Substitutions in a minibinder against a polyketide cyclase

The surface this binder covers on its target, a polyketide cyclase, includes a strand with backbone available for pairing, a loop bearing a phenylalanine, a neighbouring strand region with polar side chains, and a helical face mixing alanines with charged residues. The binder has 66 residues. All structures and changes in binding described here are computed predictions, with no measurement to confirm them.

Target sequence: MEREQLVMFTVVGVSFSPPDVAFDIVVPRDDSTLFKGYLKVLPAVVDTVDFEGGDYDHPGASRTVKLSDGGSFREEIVRYERPGTTAPDAAGHFDYDVTLFTGILSRIVSEGIARWTYAPGSTGRTHIMWTYGYRPLPGRRFLVKRVIGPLWMQYMRRGMAAALTAVAESRPAEVAPPDES

Starting binder: VKITINLDPGNPPAGAEISEDDDGTWTLTLFDRDQEELIRISGLTKDEAAAVAELLIDAIEEYRRR

Predicted starting complex, target first:
């Protein structure tokens, strides 16, 4: 995919947990729990269907994402690497390409990419970088960048907050037992 | 630089989100587990936002160990 023609969006999350924990909580999570729509303009994820290429955990695996407005798109994994697999400090990667848009997005963009990294910060906790790119249809670049973009950025921020919350809720409590006696 | 603090000691923190604003400055937002804002620091550079996020998380983790 030609990246220089994409309109790109990035959100960073800093988790309290190490990269392998954050990856194992967020990557397999049901997307409908993370992406609930925005201002009734951007649709929620309501289902994932039509899985192909086996389990959705390796390059070449694909699925269809269904949206609350009746639209859909196809996701195909292009990189799937758990943190620490290639080296102790190696970032985790969950990268997929997005095609076959239906509904309103099909009139605006032709394809997209999503790139997620799960890297250790200076303290060993996780910096999650989520980059999303849309390839605009001819004549649609300004619409994507200046009209859709601000809304999409808020959609990404809310999704990141939901992901960080899910990771935090998975953390064991280190609180001493209540002093009730 | 603008700092807003809405701490609730009954709601533990969940993480920090860092993103660029329209004016090219960056905002760090610390959320609790109900996704409510605890601390918001705006008007930062990207490097300042990253550094402050690490410092806040270290301080919170140190407090929780007590």
């Amino acid at each position: 995919m030609e990246r220089e023609q994409l309109v790109m969006f990035t959100v960073v999350g800093v988790s309290f947990s190490p990269p392998d924990v954050a990856f194992d909580i967020v990557v397999p999570r049901d997307d409908s729990t993370l992406f609930k729509g925005y201002l009734k303009v951007l649709p929620a994820v309501v289902d994932t269907v039509d899985f192909e290429g086996g389990d959705y955990d390796h390059p070449g695996a694909s699925r269809t994402v269904k949206l609350s407005d009746g639209g859909s798109f196809r996701e195909e994994i292009v990189r799937y690497e758990r943190p620490g697999t290639t080296a102790p400090d190696a970032a985790g990667h969950f990268d997929y390409d997005v095609t076959l848009f239906t509904g309103i997005l099909s009139r605006i963009v032709s394809e997209g990419i999503a790139r997620w990294t799960y890297a250790p910060g200076s303290t060993g906790r996780t910096h999650i970088m989520w980059t999303y790119g849309y390839r605009p249809l001819p004549g649609r670049r300004f619409l994507v960048k200046r009209v859709i973009g601000p809304l999409w950025m808020q959609y990404m921020r809310r999704g990141m907050a939901a992901a960080l919350t899910a990771v935090a809720e998975s953390r064991p409590a280190e609180v001493a037992p209540p002093d009730e006696s | 630089v603008k700092i807003t603090i809405n701490l609730d000691p009954g709601n533990p923190p969940a993480g920090a989100e860092i993103s660029e604003d329209d004016d090219g400055t960056w905002t760090l937002t610390l959320f609790d587990r109900d996704q409510e804002e605890l601390i918001r620091i705006s008007g930062l550079t990207k490097d300042e936002a990253a550094a402050v996020a690490e410092l806040l998380i270290d301080a919170i983790e140190e407090y929780r160990r007590r």

In the starting model, binder A16 and I18 form backbone hydrogen bonds with target V14 and V12, while binder P13, I57, I60 and E61 gather around target F16. Each variant is compared with the parent, the best design up to that point.

1. Binder Q35 lies in a loop and only grazes target R158, A161, A162 and T165. What happens when Q35G removes its side chain? Result: The variant scores far below the parent. No reliable bound arrangement is predicted, perhaps because glycine loosens a loop that faces the target helix.

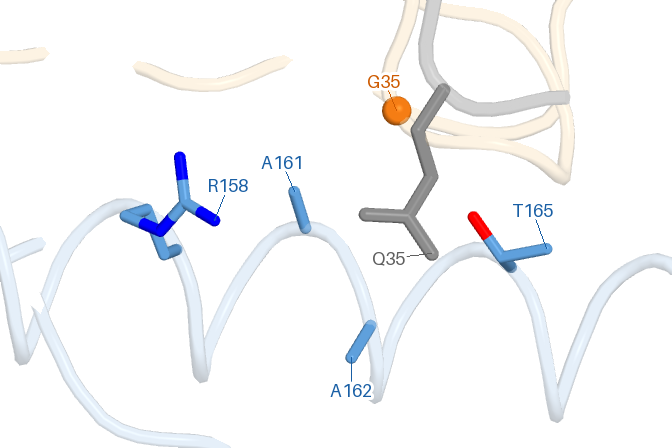
Q35G beside target R158, A161, A162 and T165, with the old side chain in gray, the new residue in orange and target residues in blue. Throughout, dashed lines are the polar contacts of just the one model drawn; the text counts only contacts that most of the models share.

2. Binder R40, on the third strand, sits near the similarly charged target R157. Does R40K make a difference? Result: The two rank about level, and the parent stays. Lysine makes no lasting target contact, and binder E61 gains a salt bridge to target R125. The choice between these two positive side chains appears to matter little.

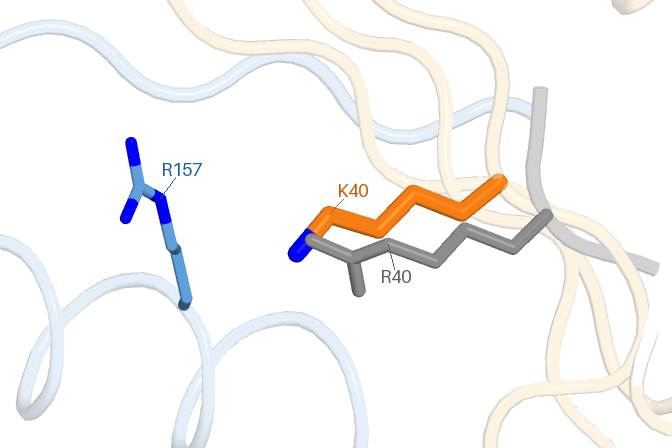
R40K with target R157.

3. On the first strand, binder E17 rests against target V11 and R157 and forms a salt bridge with the latter. How does E17D, with the same charge on a shorter side chain, compare? Result: It is expected to reduce affinity sharply. The binder cannot be placed with confidence, suggesting that the salt bridge and packing need glutamate's reach.

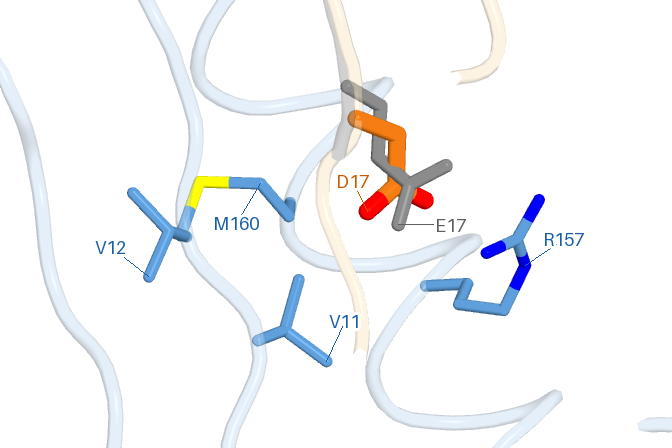
E17D with target V11, V12, R157 and M160.

4. From the binder's helix, I57 touches target V14, F16 and R125. What does the aromatic ring of I57F do here? Result: The variant ranks higher and becomes the parent. F57 keeps those contacts and adds target S15, while binder E61 gains a salt bridge to target R125. The flat ring probably matches the size and shape of this patch more closely.

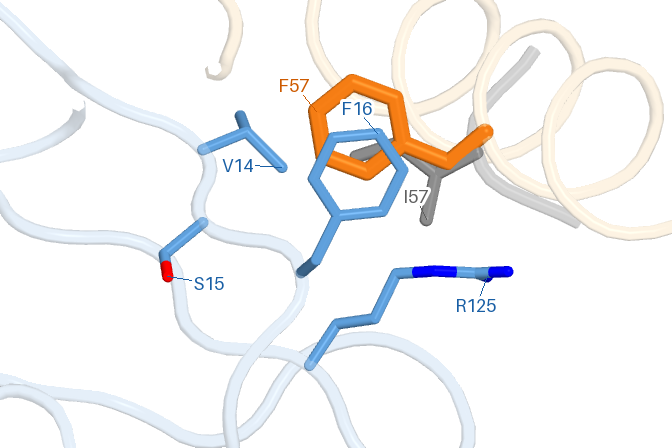
I57F with target V14, S15, F16 and R125.

5. Binder G15, on the first strand, lightly brushes target V14 and F16. What follows when G15V gives it a branched side chain? Result: The modelled interface deteriorates severely. The binder sits differently, and valine has no stable contact with the target. The original arrangement may depend on glycine's small size or backbone freedom.

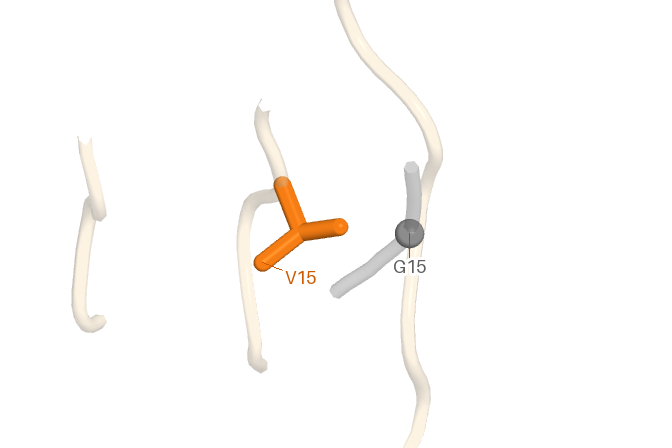
G15V, with the parent binder superimposed on the variant's pose.

6. Binder T29, on the second strand, hydrogen-bonds to target R157. How does T29R fare? Result: It scores above the parent and is carried forward. The hydrogen bond gives way to two positive side chains lying close together, which would ordinarily be unfavorable. The contacts do not explain this gain.

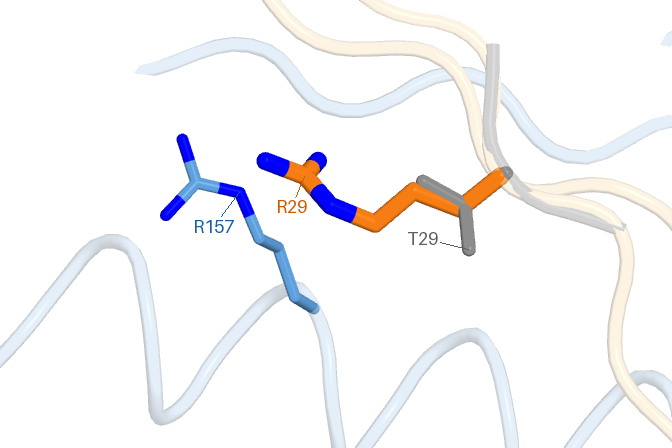
T29R with target R157.

7. Binder K46, in the helix, makes only glancing contact with target V12 and M129. What is the effect of K46W beside these nonpolar residues? Result: The variant is inferior by the score. Tryptophan settles against target V12, binder R29 packs against target R157, and binder E54 gains a hydrogen bond to target T123. However, hydrogen bonds from binder S19 to target R157 and from binder E54 to target S122 disappear. The bulky ring may nudge the rest of the interface out of place.

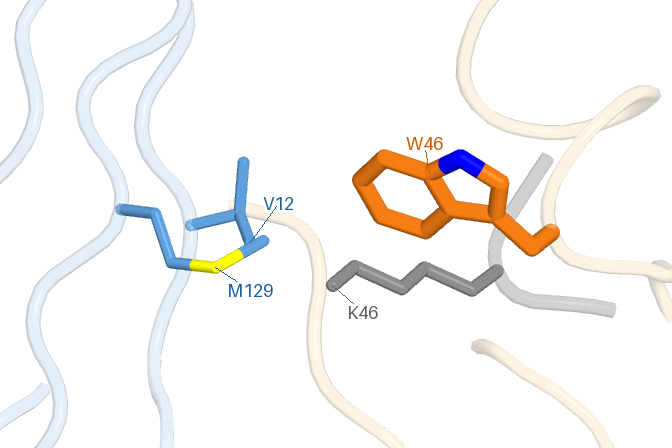
K46W with target V12 and M129.

8. Further along the helix, binder D58 forms a salt bridge with target R125. What comes of trading that charge for a ring in D58Y? Result: The variant ranks far lower. No dependable complex emerges, plausibly because target R125 loses a negative partner.

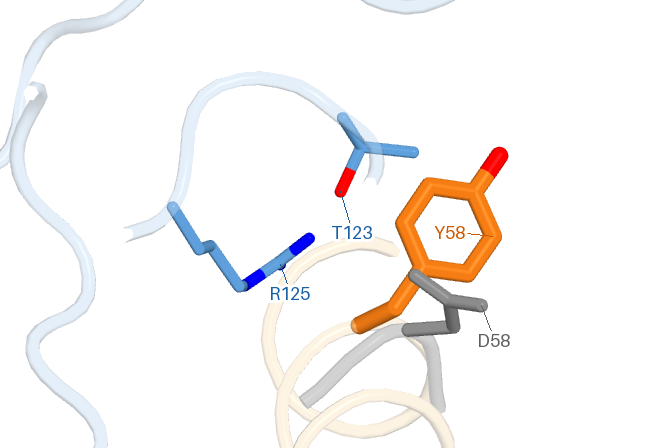
D58Y with target T123 and R125.

9. Binder I18, on the first strand, meets target V12 through both a backbone hydrogen bond and packing. How does the interface respond to I18R? Result: The substitution is expected to reduce affinity. Arginine keeps both interactions and adds a hydrogen bond to target H127, and binder S19 now touches target V11. Yet binder A53 loses its packing with target V14, and binder E54 its hydrogen bonds to target S122. Accommodating the long, charged side chain seems to cost more than it returns.

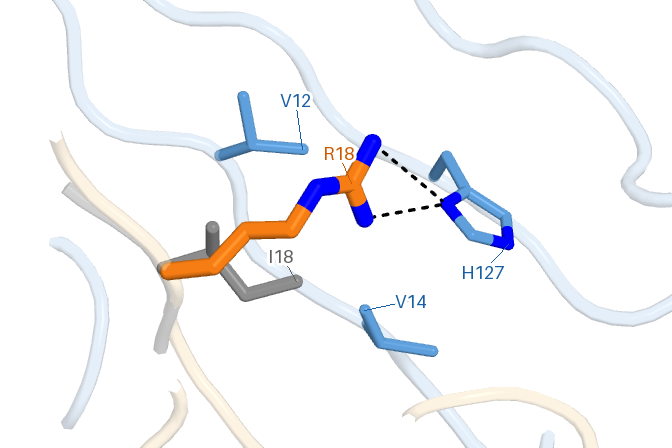
I18R with target V12, V14 and H127.

10. Binder P13 leans on target F16 from a loop. Where does P13D rank? Result: It falls far below the parent, with no trustworthy placement on the target. Aspartate is probably a poor neighbour for the aromatic ring, and the loop may also miss proline's rigidity.

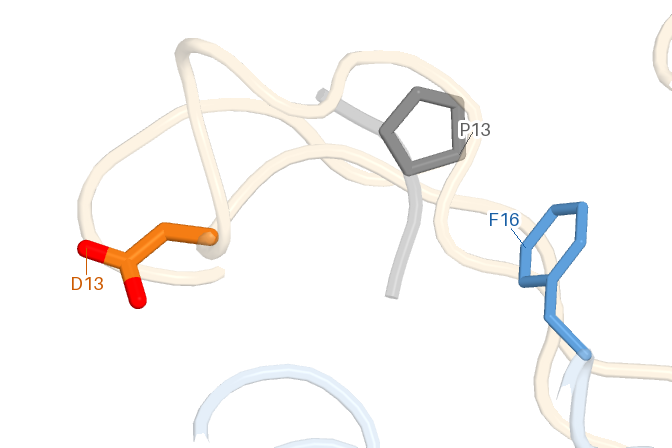
P13D with target F16.

11. In the binder's helix, F57 contacts target V14, S15, F16 and R125. With binder R29 now present, what does the reversion F57I do? Result: The variant scores below the parent. Isoleucine does not reach target S15. Binder E54 loses a hydrogen bond to target S122 and a salt bridge to R125, though it gains a hydrogen bond to target T123 and binder E61 pairs with target R171. The phenyl ring's fit appears to help in both backgrounds.

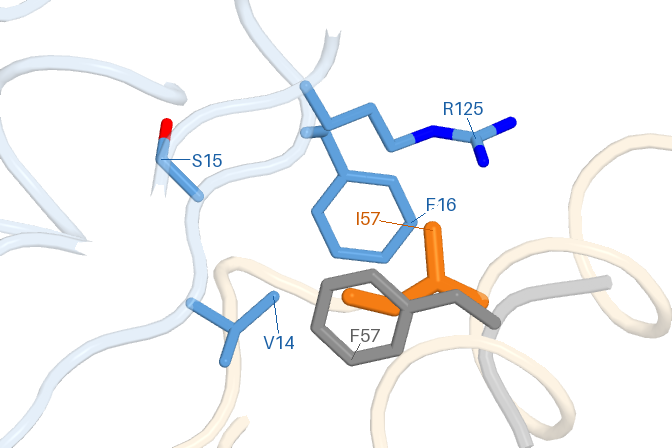
F57I with target V14, S15, F16 and R125.

12. Binder F57 therefore still lies against target V14, S15, F16 and R125. What if F57W enlarges the ring? Result: A large loss of affinity is predicted, and the binder's position becomes uncertain. Taken together, the three residues suggest a space that isoleucine underfills and tryptophan overfills.

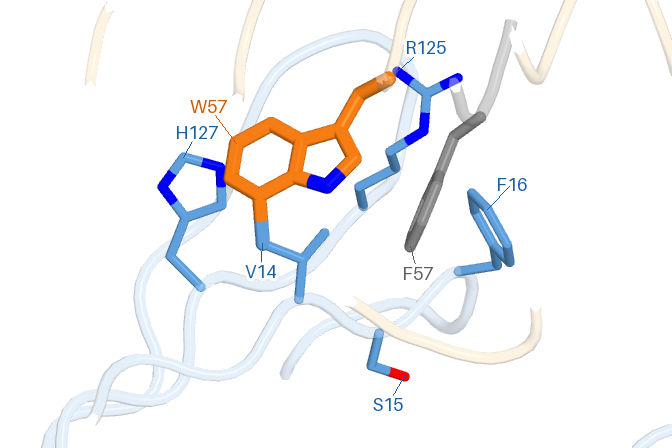
F57W with target V14, S15, F16, R125 and H127.

13. Binder A14, on the first strand, is just within reach of target F16, L164, T165 and A168. What does the added hydroxyl of A14S change? Result: The variant ranks lower. Serine packs against target T165 but shows no hydrogen bond to the target, so the cost may come from placing a polar group in largely nonpolar surroundings.

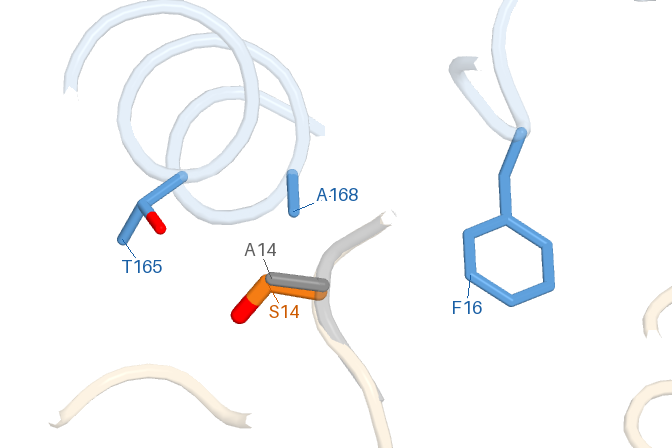
A14S with target F16, T165 and A168.

14. Binder K46 still skims target V12 and M129 from the helix. How does K46L compare? Result: It is expected to enhance affinity, and the variant becomes the parent. Leucine touches the same residues just as lightly, so contacts alone do not account for the gain. It may suit the helix and its nonpolar neighbours without imposing tryptophan's bulk.

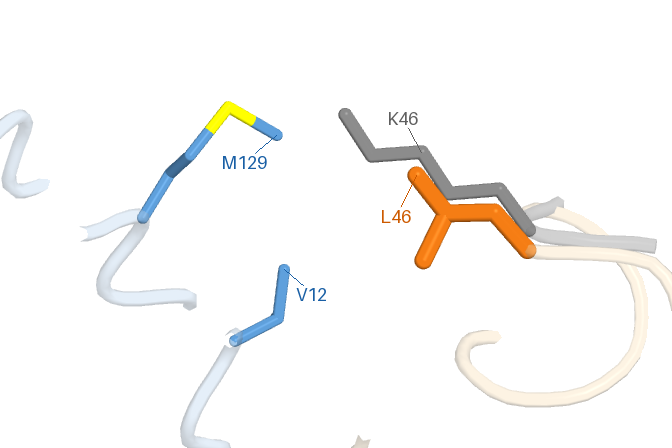
K46L with target V12 and M129.

15. Binder A50, also in the helix, scarcely reaches target H127. What does the longer, polar side chain of A50Q bring? Result: The score is essentially unchanged, and the parent is kept. Glutamine hydrogen-bonds to and packs against target H127, while binder A14, L46 and E54 gain packing with target T165, V12 and R125, respectively. The cost of ordering glutamine and stripping away its water may offset these additions.

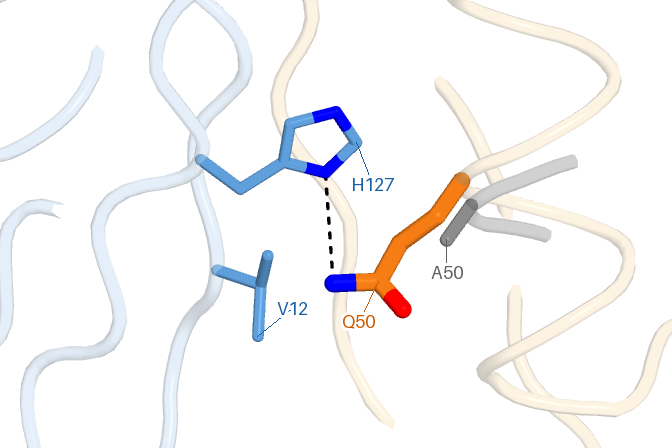
A50Q with target V12 and H127.

16. Binder D58 continues to link the helix to target R125 through a salt bridge. What happens when D58R reverses the charge? Result: The variant is far inferior by the score. Arginine only grazes target T123 and R125. Binder E54 also loses its salt bridge to target R125, and binder I60 its contact with target F16. As with D58Y, the missing negative charge is the likely cause.

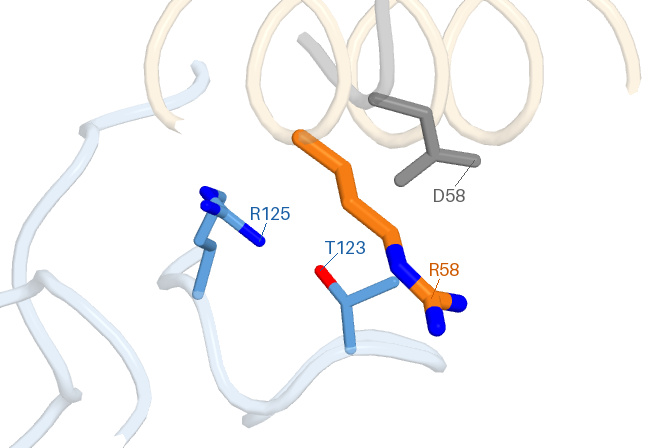
D58R with target T123 and R125.

The best design overall is variant 14, which carries T29R+K46L+I57F. It ranks far higher than the starting binder, and its interface is predicted with confidence.

Final binder: VKITINLDPGNPPAGAEISEDDDGTWTLRLFDRDQEELIRISGLTLDEAAAVAELLFDAIEEYRRR

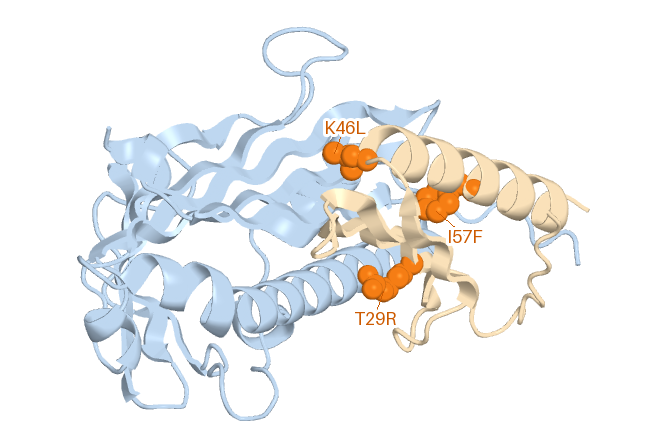
The whole final complex, with the target in pale blue, the binder in pale orange and the side chains of T29R+K46L+I57F as orange spheres.

What, then, does this target want from a binder? The predictions favor a strand that pairs with the backbone of target V12 and V14, with glutamate at binder position 17 to reach target R157. Around target F16, they favor proline at binder position 13 and phenylalanine at 57, in preference to isoleucine or tryptophan at the latter. Target R125 appears to need an acidic partner at binder position 58, and binder E54 and E61 also pair with it in the final model. Leucine at binder position 46 and arginine at 29 are preferred too, although their contacts do not show why.

The predictions argue for keeping binder A14 small and nonpolar, G15 as glycine and I18 hydrophobic. They disfavor glycine at binder position 35, tryptophan at 46, a shorter acid at 17 and loss of the negative charge at 58. An added contact is not enough by itself: several variants gain one and rank no higher, sometimes while losing interactions elsewhere.